# Side-chain replacements in a minibinder against a YCII-related protein

An arginine on a strand marks this site on the target, a YCII-related domain-containing protein. Beside it lie a short loop carrying an aspartate and a helix bearing a lysine and another arginine. The binder is a helical miniprotein of 90 residues. All structures and binding effects here are computed, not measured.

Target sequence: MKYFAALAPMKDAQKSKEYRQQHLDFLKEQREAGHVFMYGRFADGAGGLVIYRGESLEAVEALVRQDPYVTSGARHYEVHEWDMQTDYTIQA

Starting binder: PSEALISAYRGLEEIAGKLPSEFDEDIRRIRGYAEEYERTGSVDFYAMLEVLEKIAVKAKAGGGDDDIYDAEVAINAMIKETRELIEASR

Computed backbone of the complex, before any changes:
């Protein structure tokens, strides 16, 4: 199991507001399927970050392309495999 | 006066009317500092920063609400600009 950082920089703030509920519904579906580990908006308004779980970069990129924020043009996206490190206990 | 700080304040004012009434006093306090700064080119930046930081904590607790999130973003921009002005004055 690998982790991937999907950075979603702001592209269209009005569309981000318009499609926020569909985006949240998509993330809920992906969390229930075990594909999304963590997610949130940056406090400075730069966009959001979603941490995916998956077998390969290609599999995660296919999920990201289905995100309403991507399909609507509300956000840019870039995805990187992330060698996650922490000193804290994380409940998976 | 700093265009970046004034611009951040304008962003907050644009959404102020949409915030829950629990933010009314907070907005009035920030407006007082911002109006003094616009009028005179100066303000007690440390006092303003203290107020901004308290409101930012309050706004973060209201996460999930889009209007409160917009306020958090604007407040954090004001904090950043205020800190930069303090640093520049050393």
């Amino acid at each position: 199991m690998k982790y991937f950082a999907a950075l979603a920089p702001m592209k269209d703030a009005q569309k981000s507001k318009e499609y926020r509920q569909q985006h949240l519904d998509f993330l809920k579906e992906q969390r229930e399927a075990g594909h999304v580990f963590m997610y949130g908006r940056f406090a400075d308004g730069a966009g959001g970050l979603v941490i995916y779980r998956g077998e390969s970069l290609e599999a995660v990129e296919a999920l990201v392309r289905q995100d309403p924020y991507v399909t609507s043009g509300a956000r840019h996206y870039e995805v990187h495999e992330w060698d996650m490190q922490t000193d804290y206990t994380i409940q998976a | 006066p700093s265009e970046a700080l004034i611009s951040a304040y304008r962003g907050l004012e644009e959404i102020a009317g949409k915030l829950p009434s629990e933010f009314d006093e907070d907005i009035r306090r920030i407006r007082g500092y911002a109006e003094e700064y616009e009028r005179t080119g100066s303000v007690d930046f440390y006092a303003m920063l203290e107020v901004l930081e308290k409101i930012a904590v309050k706004a973060k607790a209201g996460g999930g609400d889009d209007d409160i999130y917009d306020a958090e973003v604007a407040i954090n921009a004001m904090i950043k600009e205020t800190r930069e002005l303090i640093e520049a004055s050393r």

Each variant makes one replacement in the current lead, the best binder so far, and is compared with it.

## Leucine in place of Glu72

Glu72, on binder helix 4, rests against target Ala43. What does leucine do here?

Prediction: Predicted binding is improved, and Leu72 is kept. The binder shifts, bringing Leu72 and Lys60 against target Asp44, Tyr69 against target Gly45, and the Gly64 backbone into a hydrogen bond with target Arg41. Val73 leaves target Asp44, while Tyr69 and Asn76 lose hydrogen bonds to the target backbone. Removing a negative charge near Asp44 may favor this arrangement.

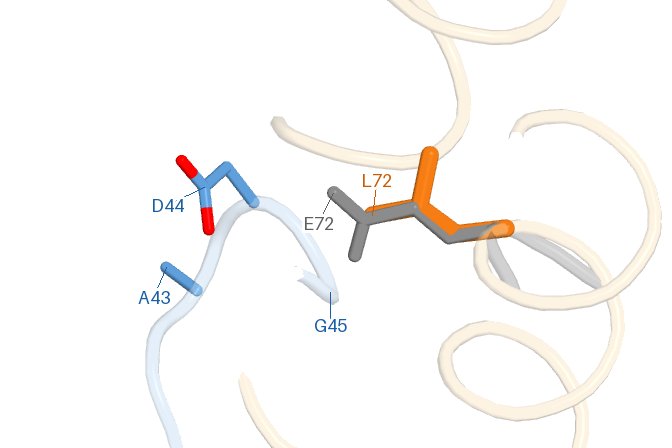
Leucine (orange) in place of Glu72 (gray), with target Ala43, Asp44 and Gly45 (blue) and the old binder laid onto the new pose. In every panel, a dashed line is a polar contact in that particular model; some don't hold up in repeat predictions, and the text doesn't count them.

## Arginine in place of Lys60

Lys60, on binder helix 3, touches target Asp44. Does the kind of basic side chain matter?

Prediction: Arginine is predicted to strengthen binding and is carried forward. It touches the same aspartate, so the contacts do not explain the gain.

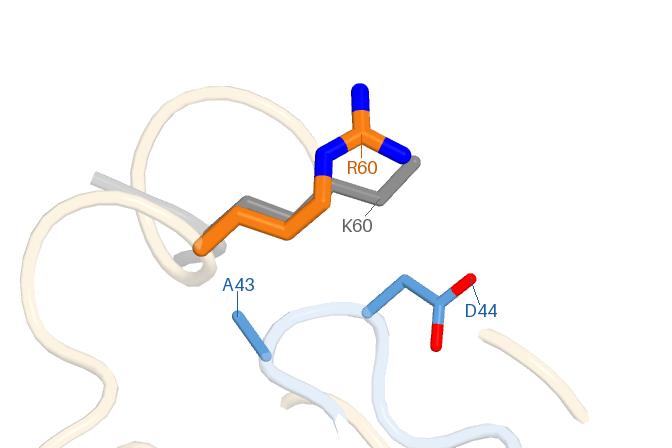
Arginine in place of Lys60, with target Ala43 and Asp44.

## Tyrosine in place of Asp70

Asp70, on binder helix 4, lies against target Lys17 and forms a salt bridge with target Arg20. How does tyrosine compare?

Prediction: Predicted affinity decreases sharply, so Asp70 stays. No reliable bound arrangement emerges, possibly because a bulky, neutral ring cannot supply the charge pairing.

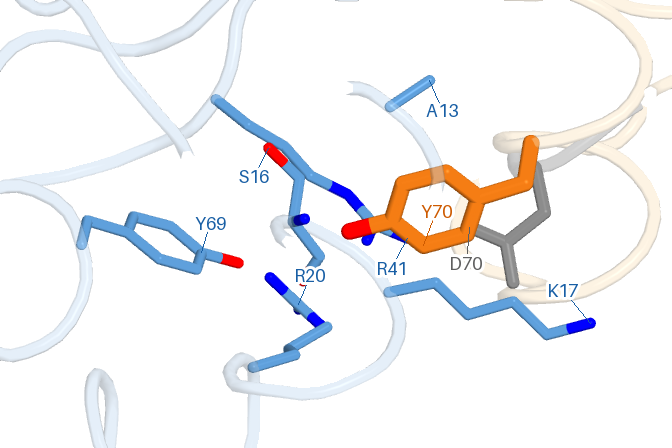
Tyrosine in place of Asp70, with the target's Ala13, Ser16, Lys17, Arg20, Arg41 and Tyr69.

## Phenylalanine in place of Ala74

Ala74, on binder helix 4, has no lasting contact with the target. What follows from a ring here?

Prediction: This variant is predicted to bind far better and becomes the current lead. Phe74 lies against target Ala13, Gln14 and Lys17, and binder Ile15 now also meets that lysine. The ring probably covers nonpolar surface on the target helix that alanine cannot reach.

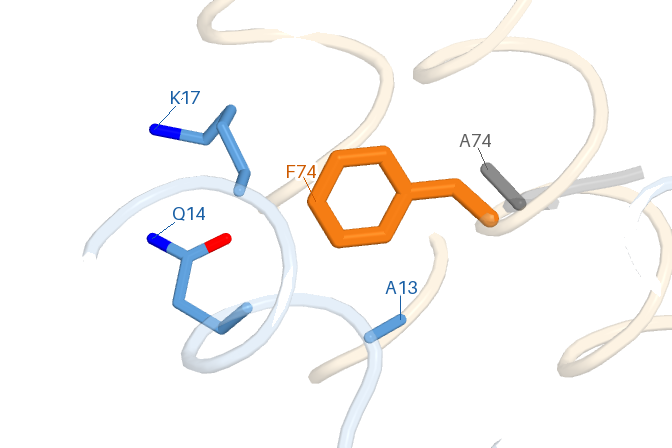
Phenylalanine in place of Ala74, with target Ala13, Gln14 and Lys17.

## Tryptophan in place of Ile15

Ile15, on binder helix 1, leans on target Lys17. How does a larger hydrophobic residue fare?

Prediction: Predicted binding is greatly reduced, and Ile15 remains. Tryptophan still touches Lys17, but binder Phe74 loses that contact and binder Asp66 no longer nestles against target Arg20. The added bulk may crowd neighbors out of position.

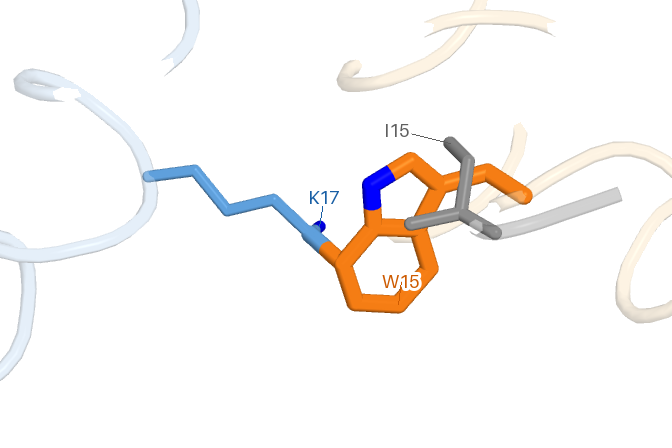
Tryptophan in place of Ile15, with target Lys17.

## Serine in place of Gly63

Gly63 sits in a binder loop without a consistent target partner. What changes with serine?

Prediction: Predicted affinity increases, and Ser63 joins the current lead. Its backbone hydrogen-bonds to target Arg41, and it both touches target Ala43 and hydrogen-bonds to that residue's backbone. A small polar residue seems to suit these exposed polar groups.

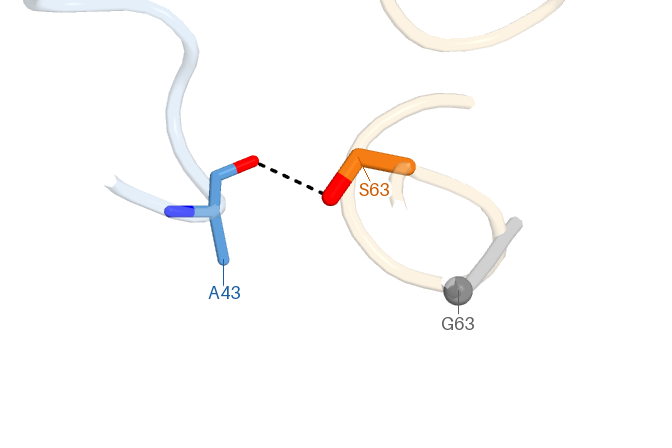
Serine in place of Gly63, with target Ala43.

## Tyrosine in place of Arg60

Binder Arg60 now contacts target Ala43 and Asp44. What is the effect of an aromatic side chain?

Prediction: Tyrosine is predicted to weaken binding severely and is not kept. It touches Ala43 alone. Binder Ser63 loses its hydrogen bonds, and Ile15 parts from target Lys17, suggesting that the rigid ring disturbs how the binder sits.

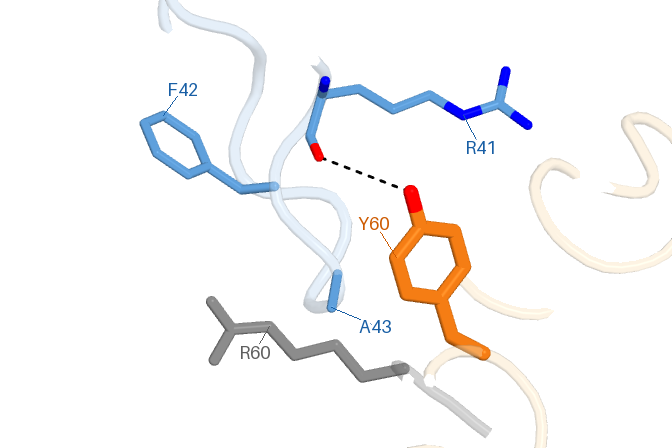
Tyrosine in place of Arg60, with target Arg41, Phe42 and Ala43 and the old binder laid onto the new pose.

## Tyrosine in place of Asp66

Asp66, on binder helix 4, presses against target Arg20 and forms salt bridges with it and target Arg41. What happens with tyrosine?

Prediction: The variant is predicted to bind much worse, so Asp66 is retained. Tyrosine touches both arginines, but that apparently cannot make up for the lost salt bridges.

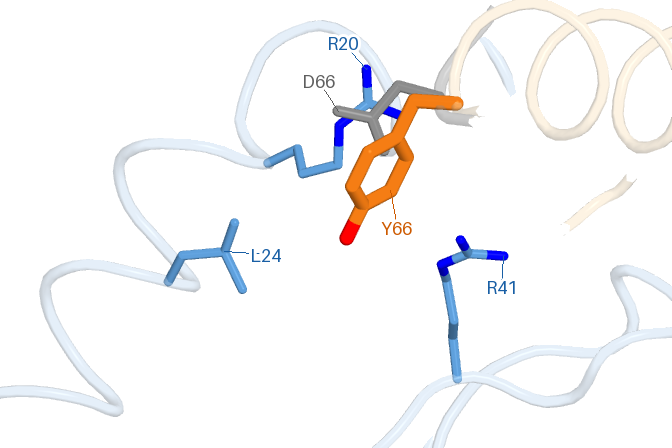
Tyrosine in place of Asp66, with target Arg20, Leu24 and Arg41.

## Threonine in place of Asn76

In the current lead, Asn76 on helix 4 hydrogen-bonds to the backbone of target Asp44. How does another polar residue do?

Prediction: Predicted binding is strongly reduced, and Asn76 stays. Threonine only grazes Asp44, and binder Val73 takes over from Leu72 against target Gly45. The shorter, branched side chain probably cannot reach far enough to form the hydrogen bond.

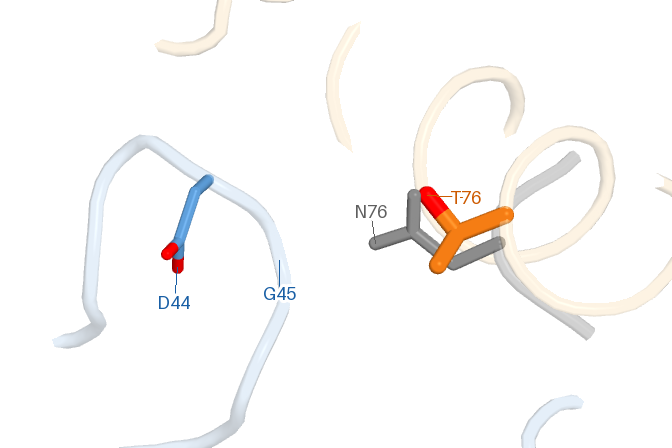
Threonine in place of Asn76, with target Asp44 and Gly45.

## Aspartate in place of Tyr69

Tyr69, on binder helix 4, lies against target Arg41 and Gly45. What does an acid do beside that arginine?

Prediction: Predicted affinity decreases steeply, and the replacement is dropped. The binder cannot be placed on the target with confidence. An opposite charge seems no substitute for the ring's broad surface.

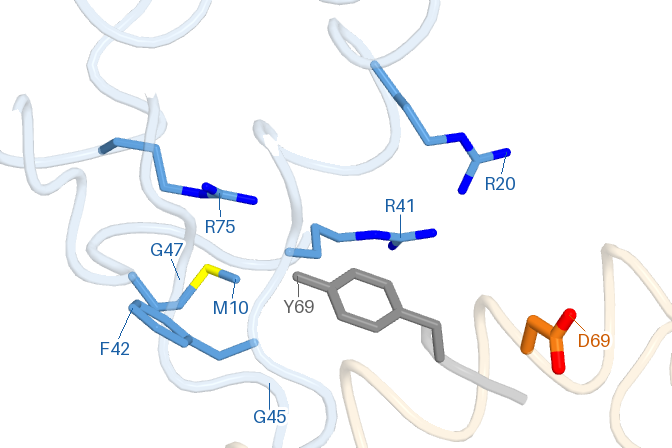
Aspartate in place of binder Tyr69, with target Met10, Arg20, Arg41, Phe42, Gly45, Gly47 and Arg75.

## Alanine in place of Val57

Val57, on binder helix 3, makes no regular contact with the target. Does trimming it matter?

Prediction: Predicted binding is essentially unchanged, likely because alanine does not engage the target either. The current lead keeps Val57.

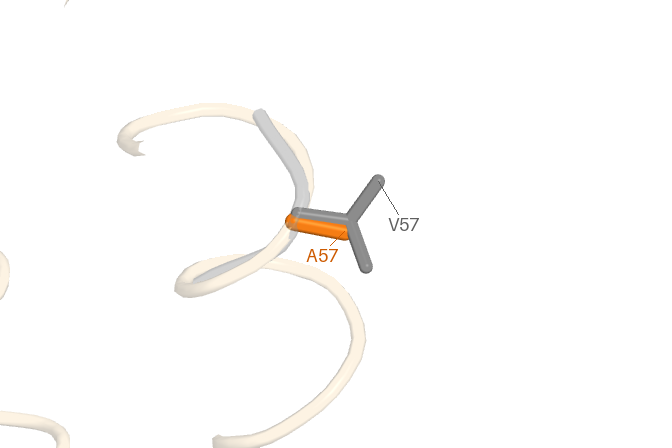
Alanine in place of Val57, with no target residue near enough to draw.

## Asparagine in place of Tyr69

Binder Tyr69 covers target Arg41 and Gly45. How does a neutral amide compare?

Prediction: Asparagine is predicted to weaken binding greatly and is set aside. It touches Arg41 but not Gly45, probably being too small to span them.

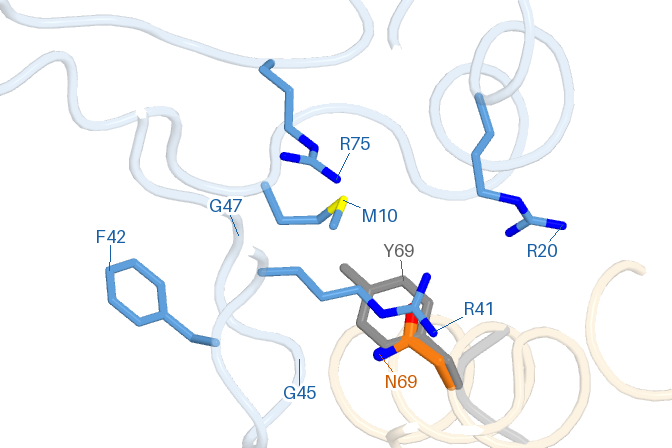
Asparagine in place of binder Tyr69, with target Met10, Arg20, Arg41, Phe42, Gly45, Gly47 and Arg75.

## Serine in place of Tyr69

Binder Tyr69 meets target Arg41 and Gly45 with a hydroxyl-bearing ring. What does a hydroxyl without the ring achieve?

Prediction: This variant is predicted to bind far worse, so Tyr69 remains. Serine touches Arg41 and hydrogen-bonds to it, but misses Gly45. The new bond appears to be worth less than the ring's packing.

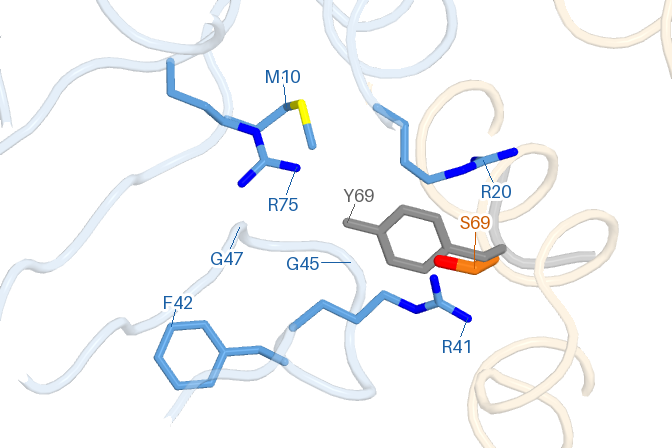
Serine in place of binder Tyr69, with target Met10, Arg20, Arg41, Phe42, Gly45, Gly47 and Arg75.

## Methionine in place of Pro1

Pro1 begins the binder chain and has no stable target contact. Does methionine make a difference?

Prediction: Predicted affinity stays about level, and Pro1 is retained. Methionine finds no lasting partner either, although binder Val73 gains a contact with target Gly45.

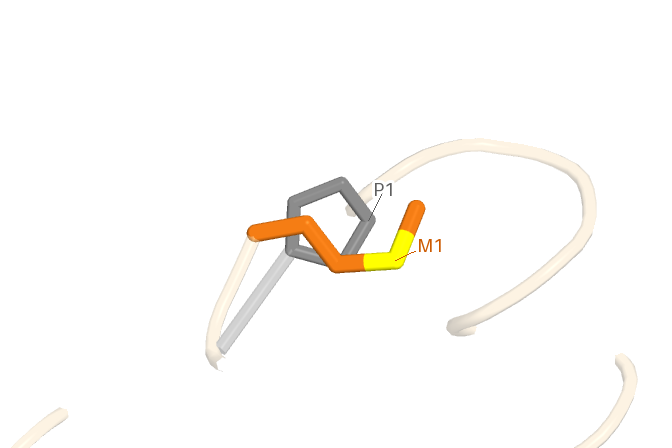
Methionine in place of Pro1, with no target residue near enough to draw.

## Isoleucine in place of Asn76

Binder Asn76 hydrogen-bonds to the backbone of target Asp44. What comes of a nonpolar residue here?

Prediction: Predicted binding is reduced, and the replacement is not adopted. Isoleucine settles against target Gly45, which binder Tyr69 no longer touches. As with threonine, the missing hydrogen bond is a likely cause.

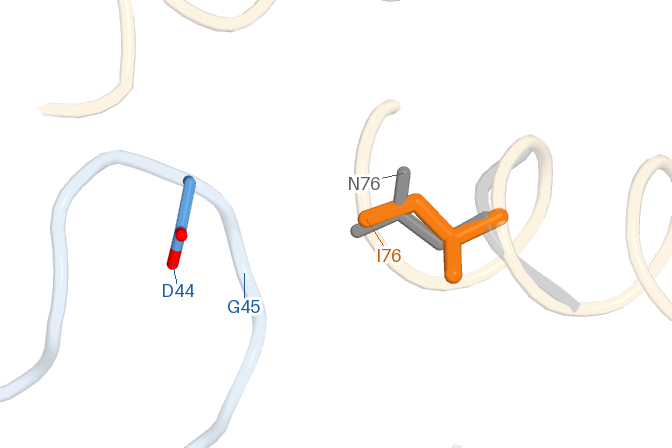
Isoleucine in place of Asn76, with target Asp44 and Gly45.

## Asparagine in place of Arg60

Binder Arg60 lies along target Ala43 and Asp44. How does a shorter, uncharged side chain fare?

Prediction: Predicted binding is roughly unchanged, and Arg60 stays. Asparagine keeps only the Asp44 contact, and binder Leu72 leaves target Gly45. Positive charge therefore seems dispensable here.

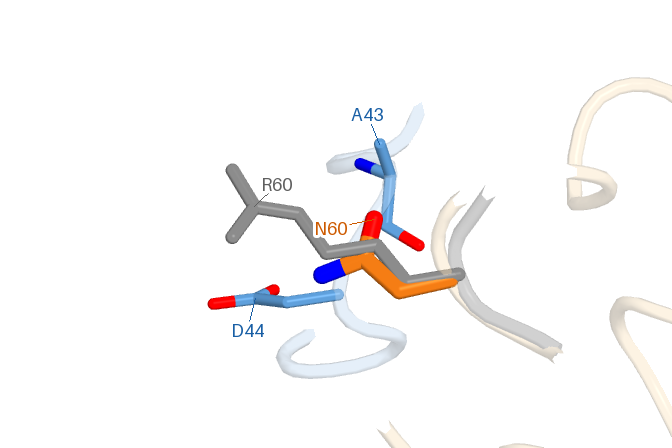
Asparagine in place of Arg60, with target Ala43 and Asp44.

## Which design ranks highest?

The best design combines Arg60, Ser63, Leu72 and Phe74. It is predicted to bind far better than the starting binder, and its interface is modelled with confidence.

Final binder: PSEALISAYRGLEEIAGKLPSEFDEDIRRIRGYAEEYERTGSVDFYAMLEVLEKIAVKARAGSGDDDIYDALVFINAMIKETRELIEASR

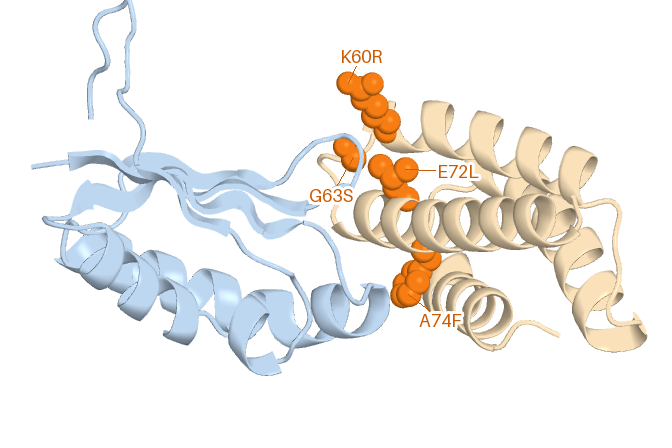
The whole final complex, with the target pale blue, the binder pale orange and the side chains that differ from the start as orange spheres.

## What does this target want from a binder?

The predictions favor an interface carried mainly by binder helix 4. Acids suit positions 66 and 70, where both pair with target Arg20 and Asp66 also pairs with target Arg41. Aromatic rings suit position 69, across target Arg41 and Gly45, and position 74, against the target helix. Binder Ile15 adds contact with target Lys17, and Val73 with target Met10 and Ala13.

Along the target loop from Ala43 to Gly45, the predictions favor leucine over glutamate at binder position 72, and hydrogen bonds to the target backbone from serine at 63 and asparagine at 76. Arginine and asparagine serve about equally at 60.

They argue against tyrosine at binder positions 60, 66 and 70, tryptophan at 15, small polar or acidic residues at 69, and threonine or isoleucine at 76. An added ring is predicted to help at 74, where it creates new contacts, and to hurt at the tested positions where it displaces a residue already engaged with the target.